The surface covered by the binder comprised the N-terminal strand of the target, the loop and helix on either side of it, and loops and strands from later in the chain, together presenting a mixture of hydrophobic, polar and charged side chains. The target was a cytidine deaminase from Ditrysia (the sequence may represent a single domain), and the binder was a 122-residue nanobody (VHH).

Target sequence: MDNFKIVDFNSLSEHVQNLIKTAAEVRKRSYCPYSNFAVGCAIFTEEEGKVYTGCNIENSTLSPTLCAERTAIGKAVSEGHLKFKTVAVVAHQQDFTAPCGVCRQTLSEFRGSDGDIEVFLSRPTFDDVLCTTLSNLLPLSYISYKKDNIL

Starting nanobody sequence: QVQLAESGGGLVQAGGSLRLSCAASGRLDSSGTTGWFRQAPGKERDFVAGIYSDDDSTYYADSVKGRFTITRDNYKNTLYLQMDSLKPEDTAVYYCKGLDASGNPLGAKTVWGQGTLVTVSS

Predicted complex (target, then binder):
């Protein structure tokens, strides 16, 4: 089986389409004066079905930059949501924009009850959407160390 | 790069049938969907039917469900649209859509055909 699908935006469920549109809307508020590359993220939580959004917040020294994904995670966790079902990321370039490694690892802490998170990568033009999962983006991920497994 | 060529359009009476073909000049990536869109005069290009390349499952716009059938022949790199019970409102230029993902999947590009005209007369 393929680790991803690239589908037409119109083939997606209404729920997923709305999540992508929500990420596209928050993208407009990005603070990205150094790259001029705006990114938006929307997280659908497992409990209560809440949606939390974030946009990238750049820093002149680069390293302190907060990605759209981590901004959205921070809001969701601060509101008491620790399990995520679905994440949409929207950026305007020809290639699909995948979460960076730090964002993938940060998302992995908040996997849903099925042990995964659905991930949708879109452009704000709503043409094609790359559909995948966190497990495909971060294989063999560190989850937690287990005291009784230490040799 | 990969080019798509539609054929099979024409004039047909309402209630009639047509079969459209879309031939690819090269290999298309099978990791996504391919499909058909249509554009009536003065309107935006609308989705008609698509097929997922990994399991061949199909999906349709509500306006064509039960009347149109999409199929694919992977050996010939050809996509088909069987259109039955045609209505005047189906009159449009029909476009084939594919994906060229010969490189990195993140860099997959949409490819459109030139279009084929379908006219349904009452």
């Amino acid at each position: 089986m393929d680790n991803f699908k690239i589908v037409d935006f119109n083939s997606l469920s209404e729920h997923v389409q709305n999540l992508i549109k929500t990420a596209a809307e928050v993208r407009k508020r990005s603070y990205c004066p150094y790259s001029n590359f705006a990114v938006g993220c929307a997280i659908f939580t497992e409990e209560e079905g809440k949606v939390y959004t974030g946009c990238n917040i750049e820093n002149s020294t680069l390293s302190p930059t907060l990605c759209a994904e981590r901004t959205a995670i921070g809001k969701a966790v601060s509101e008491g949501h620790l399990k995520f079902k679905t994440v949409a990321v929207v950026a305007h370039q020809q290639d699909f924009t995948a979460p960076c490694g730090v964002c993938r690892q940060t998302l992995s802490e908040f996997r849903g009850s099925d042990g995964d998170i659905e991930v949708f990568l879109s452009r704000p033009t709503f043409d094609d959407v790359l559909c995948t999962t966190l497990s495909n983006l971060l294989p063999l991920s560190y989850i937690s160390y287990k005291k009784d497994n230490i040799l | 790069q990969v080019q798509l060529a539609e054929s099979g359009g024409g004039l047909v009476q309402a209630g009639g049938s047509l079969r459209l073909s879309c031939a690819a000049s090269g290999r298309l990536d099978s990791s996504g969907t391919t499909g058909w869109f249509r554009q009536a005069p003065g309107k935006e290009r609308d989705f008609v039917a698509g097929i997922y390349s990994d399991d061949d499952s199909t999906y349709y716009a509500d306006s064509v469900k039960g009347r149109f059938t999409i199929t694919r022949d992977n050996y010939k790199n050809t996509l088909y649209l069987q259109m039955d019970s045609l209505k005047p409102e189906d009159t449009a230029v029909y476009y084939c859509k594919g994906l060229d993902a010969s490189g990195n999947p993140l860099g997959a590009k949409t490819v459109w055909g030139q279009g084929t005209l379908v006219t349904v007369s009452s």

All structures and effects on binding were computed with a model, and none was measured. Residues were numbered sequentially along each chain, without an antibody numbering scheme. Each mutant was built on and compared with the baseline, meaning the highest-ranking design up to that point. The first baseline was the starting nanobody, which the model could not place on the target with confidence.

The substitution L99V, in CDR3, made predicted binding much stronger. The nanobody now adopted a defined pose, with V99 resting against I6 in the target's N-terminal strand. Valine is shorter than leucine and branches next to the backbone, so it may have fitted this hydrophobic spot better or steadied the base of the loop, although there was no reliable earlier pose for comparison. L99V became the baseline.

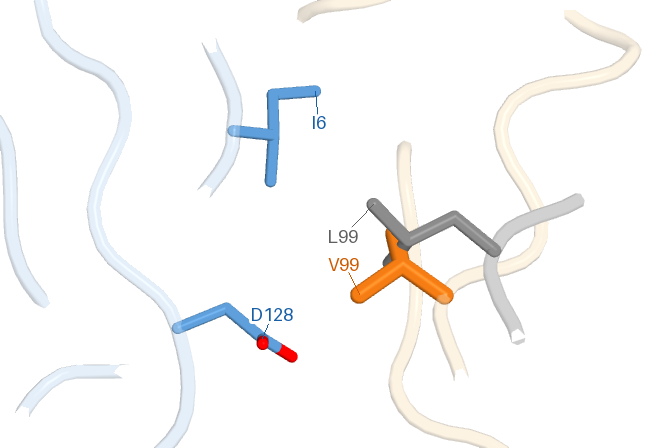
The L99V site near target I6 and D128, with the old side chain in gray, the new one in orange and target residues in blue. Dashes in these pictures mark polar contacts in a single prediction; some don't hold up in repeat predictions, and the text doesn't count them.

T33I, in CDR1, scored far below the baseline. T33 had lain against target V7 and formed a hydrogen bond to the backbone of target D8, whereas the mutant could not be placed reliably. Isoleucine keeps the branched shape of threonine but is larger and has no hydroxyl, which suggested that the edge of this strand needed a small polar partner. T33 was retained.

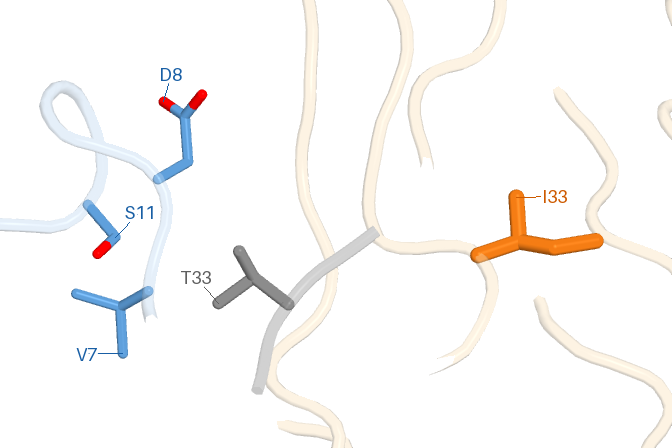
T33I, with the mutant superimposed on the earlier design's pose, beside target V7, D8 and S11.

The CDR3 pair P105M and K109R had a positive predicted effect. P105 had contacted target F4, and the longer methionine reached both F4 and I6. K109 had only grazed target Q94, while R109 lay against it and formed a salt bridge with target D95, an interaction well suited to the broad guanidinium group. Either change could have contributed, and both entered the baseline.

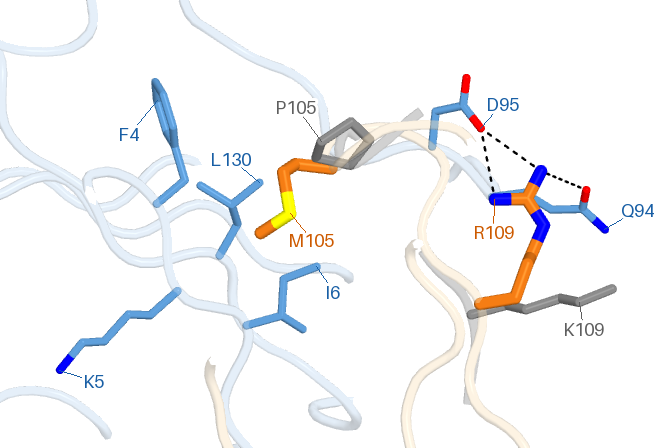
P105M and K109R, shown with target F4, K5, I6, Q94, D95 and L130.

A mutant combining the reversion M105P with G107R, also in CDR3, ranked higher than that baseline. The restored proline kept the contact with target F4 but gave up I6. Where G107 had scarcely reached target D95, R107 lay against it and formed a salt bridge, and neighboring binder L106 gained a contact with target A98. The additional charge pairing was a plausible source of the gain, but it was not separated from the return of the rigid proline. Both were carried forward.

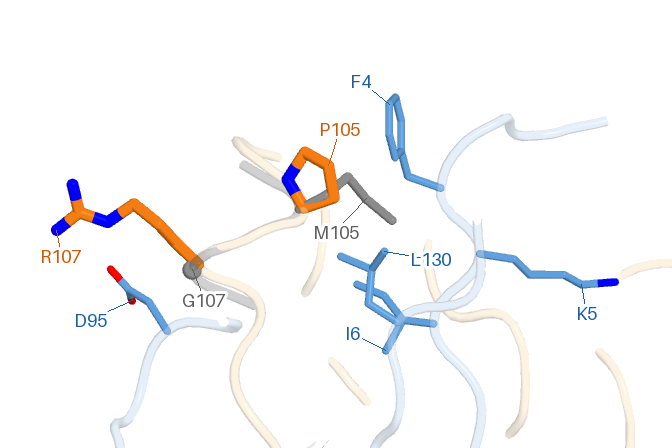
M105P and G107R, shown with target F4, K5, I6, D95 and L130.

With S31G and T34M in CDR1 and D100E and G103Y in CDR3, predicted binding was stronger. Position 31 merely exchanged a marginal contact with target I6 for one with target K5, and the other positions made no persistent contact before or after. Binder F37 also lost its contact with target D8. These contacts did not explain the improvement, and no single substitution could be credited. All four joined the baseline.

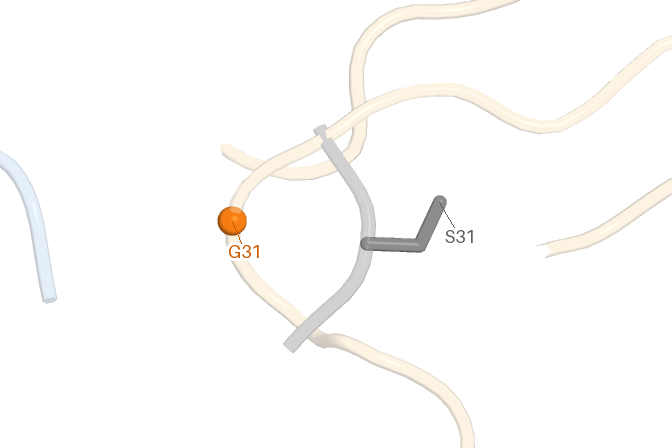
The S31G site, with the previous binder superimposed on the new pose and no target residue near enough to be drawn.

L106A, in CDR3, ranked lower. L106 had formed a main-chain hydrogen bond with target F96 while its side chain covered target F96 and A98. Alanine preserved the hydrogen bond but lost the side-chain contacts, suggesting that burial of this hydrophobic patch mattered in addition to the backbone pairing. The leucine was kept.

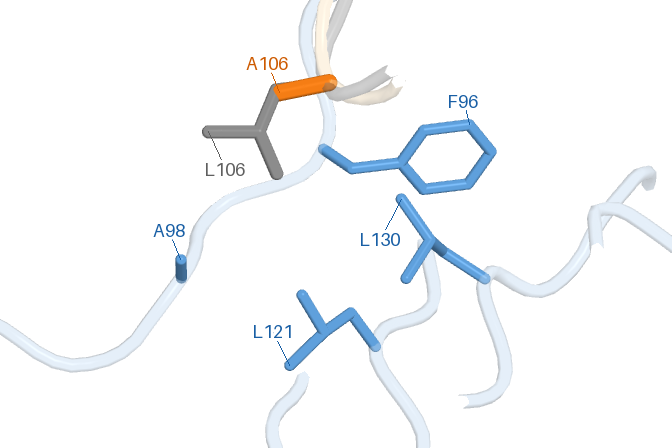
L106A, shown with target F96, A98, L121 and L130.

The predicted effect of Y59Q, in CDR2, was strongly negative. The tyrosine had lain across N10 and S11 of the target helix, and glutamine offered a hydrogen bond to S11 in place of that contact. The surrounding interface also shifted. Binder Y52 lost its hydrogen bonds to target S11, binder T33 traded its bond to target D8 for main-chain pairing with target I6, and binder F37 again touched D8. Binder D54 came close to the like-charged target D2. The aromatic ring therefore seemed to help seat CDR2 on the helix, and the baseline was unchanged.

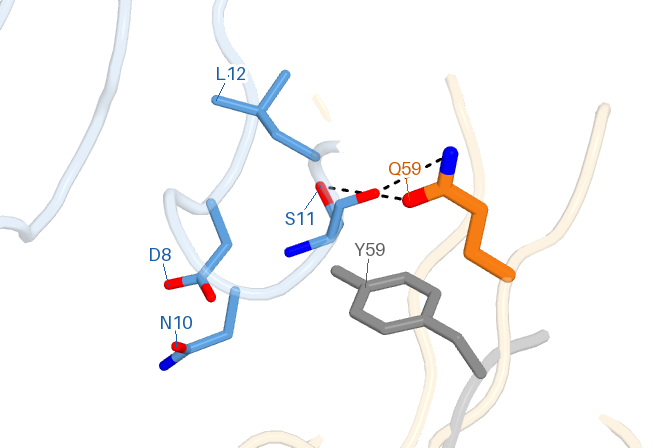
Y59Q, shown with target D8, N10, S11 and L12.

The mutant carrying G32R in CDR1 with V99I, L106K and T110S in CDR3 scored far below the baseline. It had no dependable pose. Previously, G32 had skirted target I6, V99 had rested on that same residue, L106 had engaged target F96 and A98, and T110 had formed a hydrogen bond with target D128. Added bulk near I6 and a charge on the hydrophobic patch were both possible causes, but the loss could not be assigned to one substitution. None was adopted.

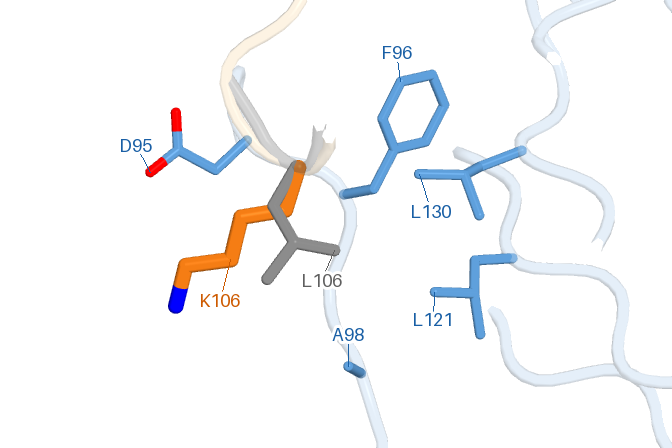
L106K, shown with target D95, F96, A98, L121 and L130.

D54G in CDR2 together with L106G in CDR3 gave much weaker predicted binding. G54 lost the salt bridge that D54 had made with target K5, and G106 retained only the main-chain bond to target F96. Binder Y52 also lost its packing and a hydrogen bond at target S11, while binder Y59 gained a contact with target D8. The drop was larger than with L106A, which could reflect the missing charge pair, the flexibility of glycine or both. The baseline stood.

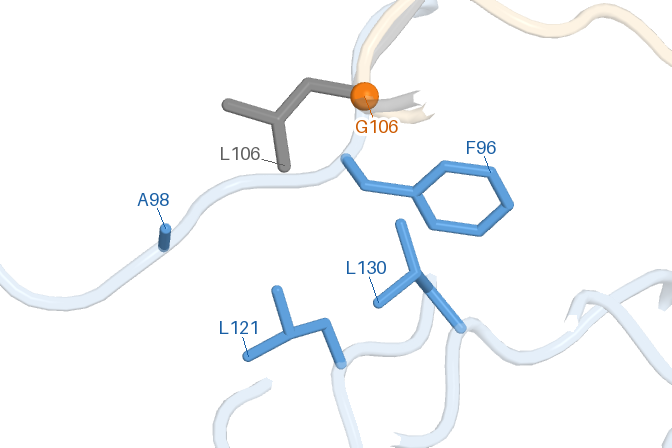
L106G, shown with target F96, A98, L121 and L130.

For S53L, in CDR2, the predicted effect was positive. Neither serine nor leucine made a lasting contact with the target, and the only gain was in CDR3, where P105 now also touched target M1. The benefit was presumably indirect, perhaps arising from the conformation of CDR2, but the contacts did not establish a mechanism. This mutant became the baseline.

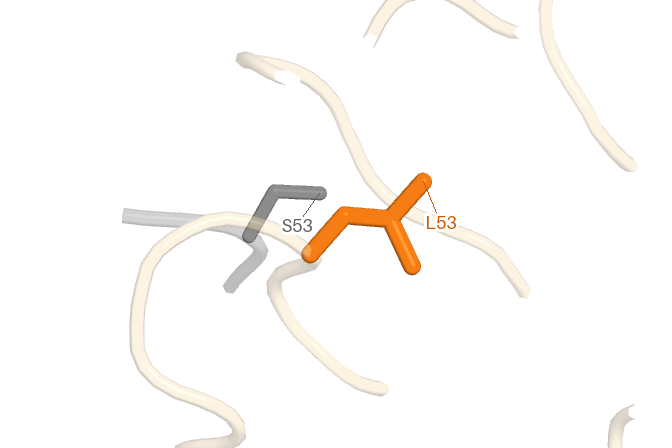
The S53L site, with no target residue within drawing distance.

Predicted binding was weaker with L106N. Asparagine kept the main-chain bond and the side-chain contact with target F96, but no longer reached target A98. Binder P105 lost its contact with target M1, and binder Y52 gained one with target V7. Since asparagine is similar to leucine in shape but polar, the result agreed with a preference for a hydrophobic side chain here, and it was not carried forward.

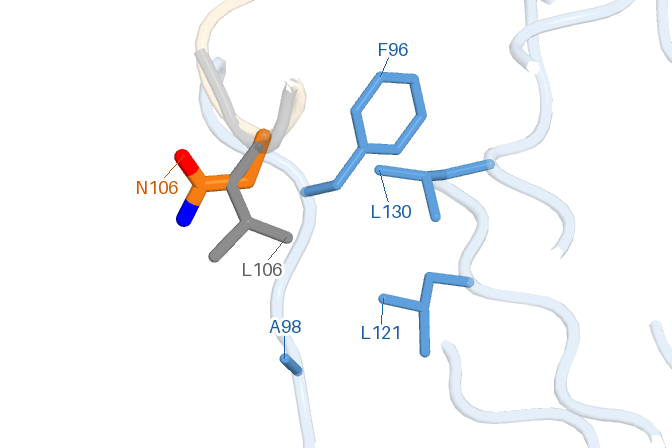
L106N, shown with target F96, A98, L121 and L130.

The combination of G31R, D54A, Y59K and R109W, spanning all three CDRs, ranked much lower. Several contacts appeared: R31 lay against target F4 and paired with the backbone of target I6, binder T33 also paired with I6, and binder F37 touched target D8. W109 contacted target Q94 and D95, but made a hydrogen bond to D95 where arginine had made a salt bridge. A54 lost the salt bridge to target K5, K59 reached target S11 but not N10, and binder Y52 and V99 lost contacts with target S11 and D128, respectively. The new contacts apparently did not compensate for the lost charge pairs and helix packing, and the baseline was retained.

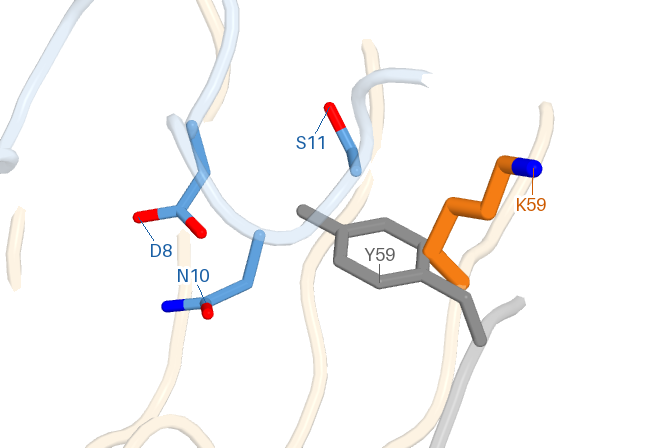
Y59K, shown with target D8, N10 and S11.

T110A, in CDR3, left predicted binding essentially unchanged. T110 had formed hydrogen bonds with target R123 and D128 and had contacted target D127, whereas alanine only brushed D128. Binder K97 lost its bond to the D127 backbone and V99 its contact with D128, while binder A108 gained a contact with target I6. The lost interactions may have contributed little, as is common when water competes for polar groups, or the new contact may have offset them. T110 stayed in the baseline.

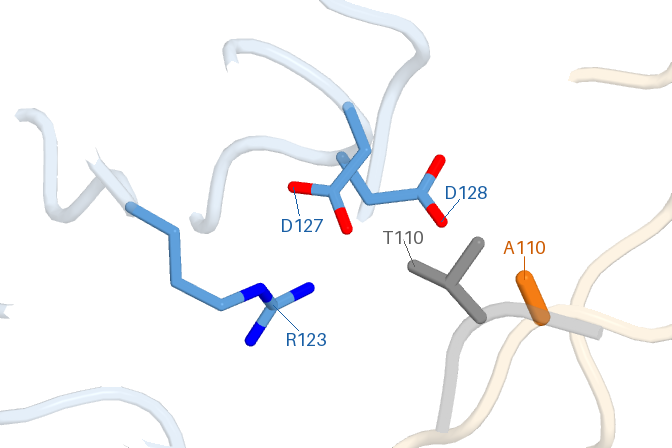
T110A, shown with target R123, D127 and D128.

P105G scored far below the baseline. Proline had rested on target M1 and F4, but glycine made only glancing contacts with target F4, I6, F96 and L130. Binder R109 also lost its salt bridge to target D95, and T110 its contact with target D127. Removing the ring probably both reduced hydrophobic contact and loosened the following stretch of CDR3. Proline was kept.

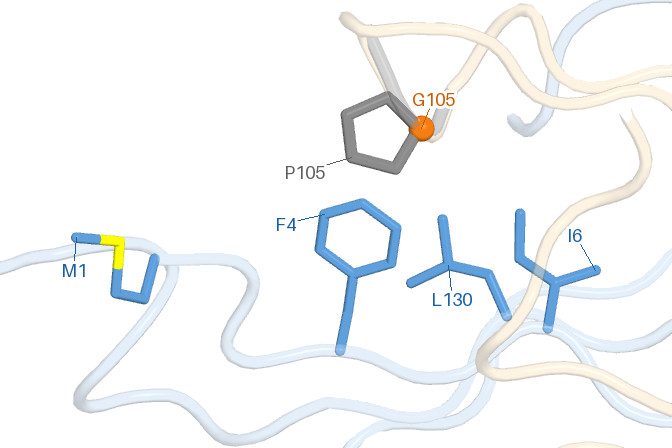
P105G, shown with target M1, F4, I6 and L130.

D54I combined with P105D had a large negative predicted effect. I54 made no sustained contact in place of the salt bridge to target K5. D105 still touched target F4 but not M1, and it placed a carboxylate in largely nonpolar surroundings. Either change could have been responsible, and neither was retained.

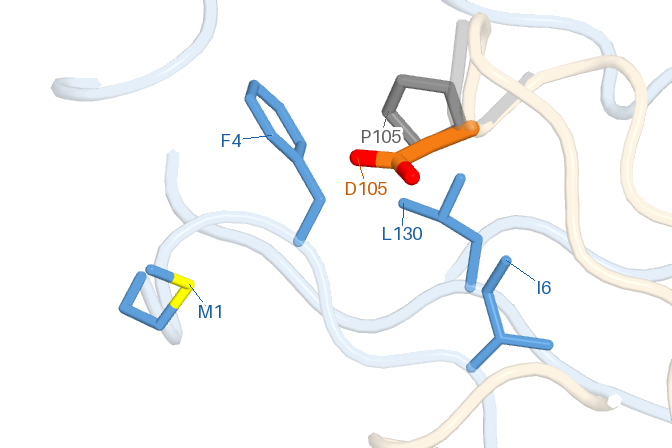
P105D, shown with target M1, F4, I6 and L130.

The best design overall was the baseline established by S53L, which carried S31G, T34M, S53L, L99V, D100E, G103Y, G107R and K109R relative to the start. It ranked far higher than the starting nanobody, and its interface was predicted with confidence.

Final nanobody sequence: QVQLAESGGGLVQAGGSLRLSCAASGRLDSGGTMGWFRQAPGKERDFVAGIYLDDDSTYYADSVKGRFTITRDNYKNTLYLQMDSLKPEDTAVYYCKGVEASYNPLRARTVWGQGTLVTVSS

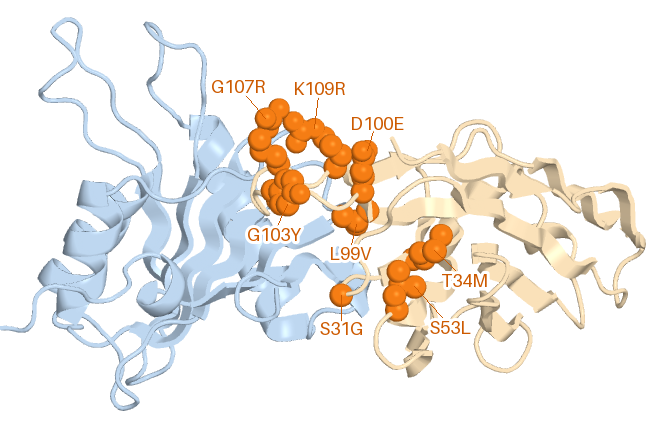
The final complex, with the target in pale blue, the binder in pale orange and side chains that differ from the start as orange spheres.

Taken together, the predictions favored a binder whose CDR3 met the target's hydrophobic residues with closely fitting nonpolar side chains: valine at 99 against I6, proline at 105 against M1 and F4, and leucine at 106 over F96 and A98. Methionine at 105 also appeared in an improved mutant. Along the target's N-terminal strand and helix, they favored a small hydroxyl-bearing residue at binder position 33 and an aromatic ring at 59, with binder Y52 and framework F47 also contacting the helix. Complementary charges accompanied these contacts, with binder R107 and R109 facing target D95, K97 facing D8 and D128, and D54 facing K5. Support for these pairs was less direct, because K97 was never varied and the others changed only in combinations, although every mutant lacking D54 ranked much lower. Position 110 tolerated alanine despite the loss of its hydrogen bonds. The predictions argued against leucine at 99, isoleucine at 33, glycine at 105, small or polar residues at 106, and giving up the ring at 59 for a flexible polar side chain.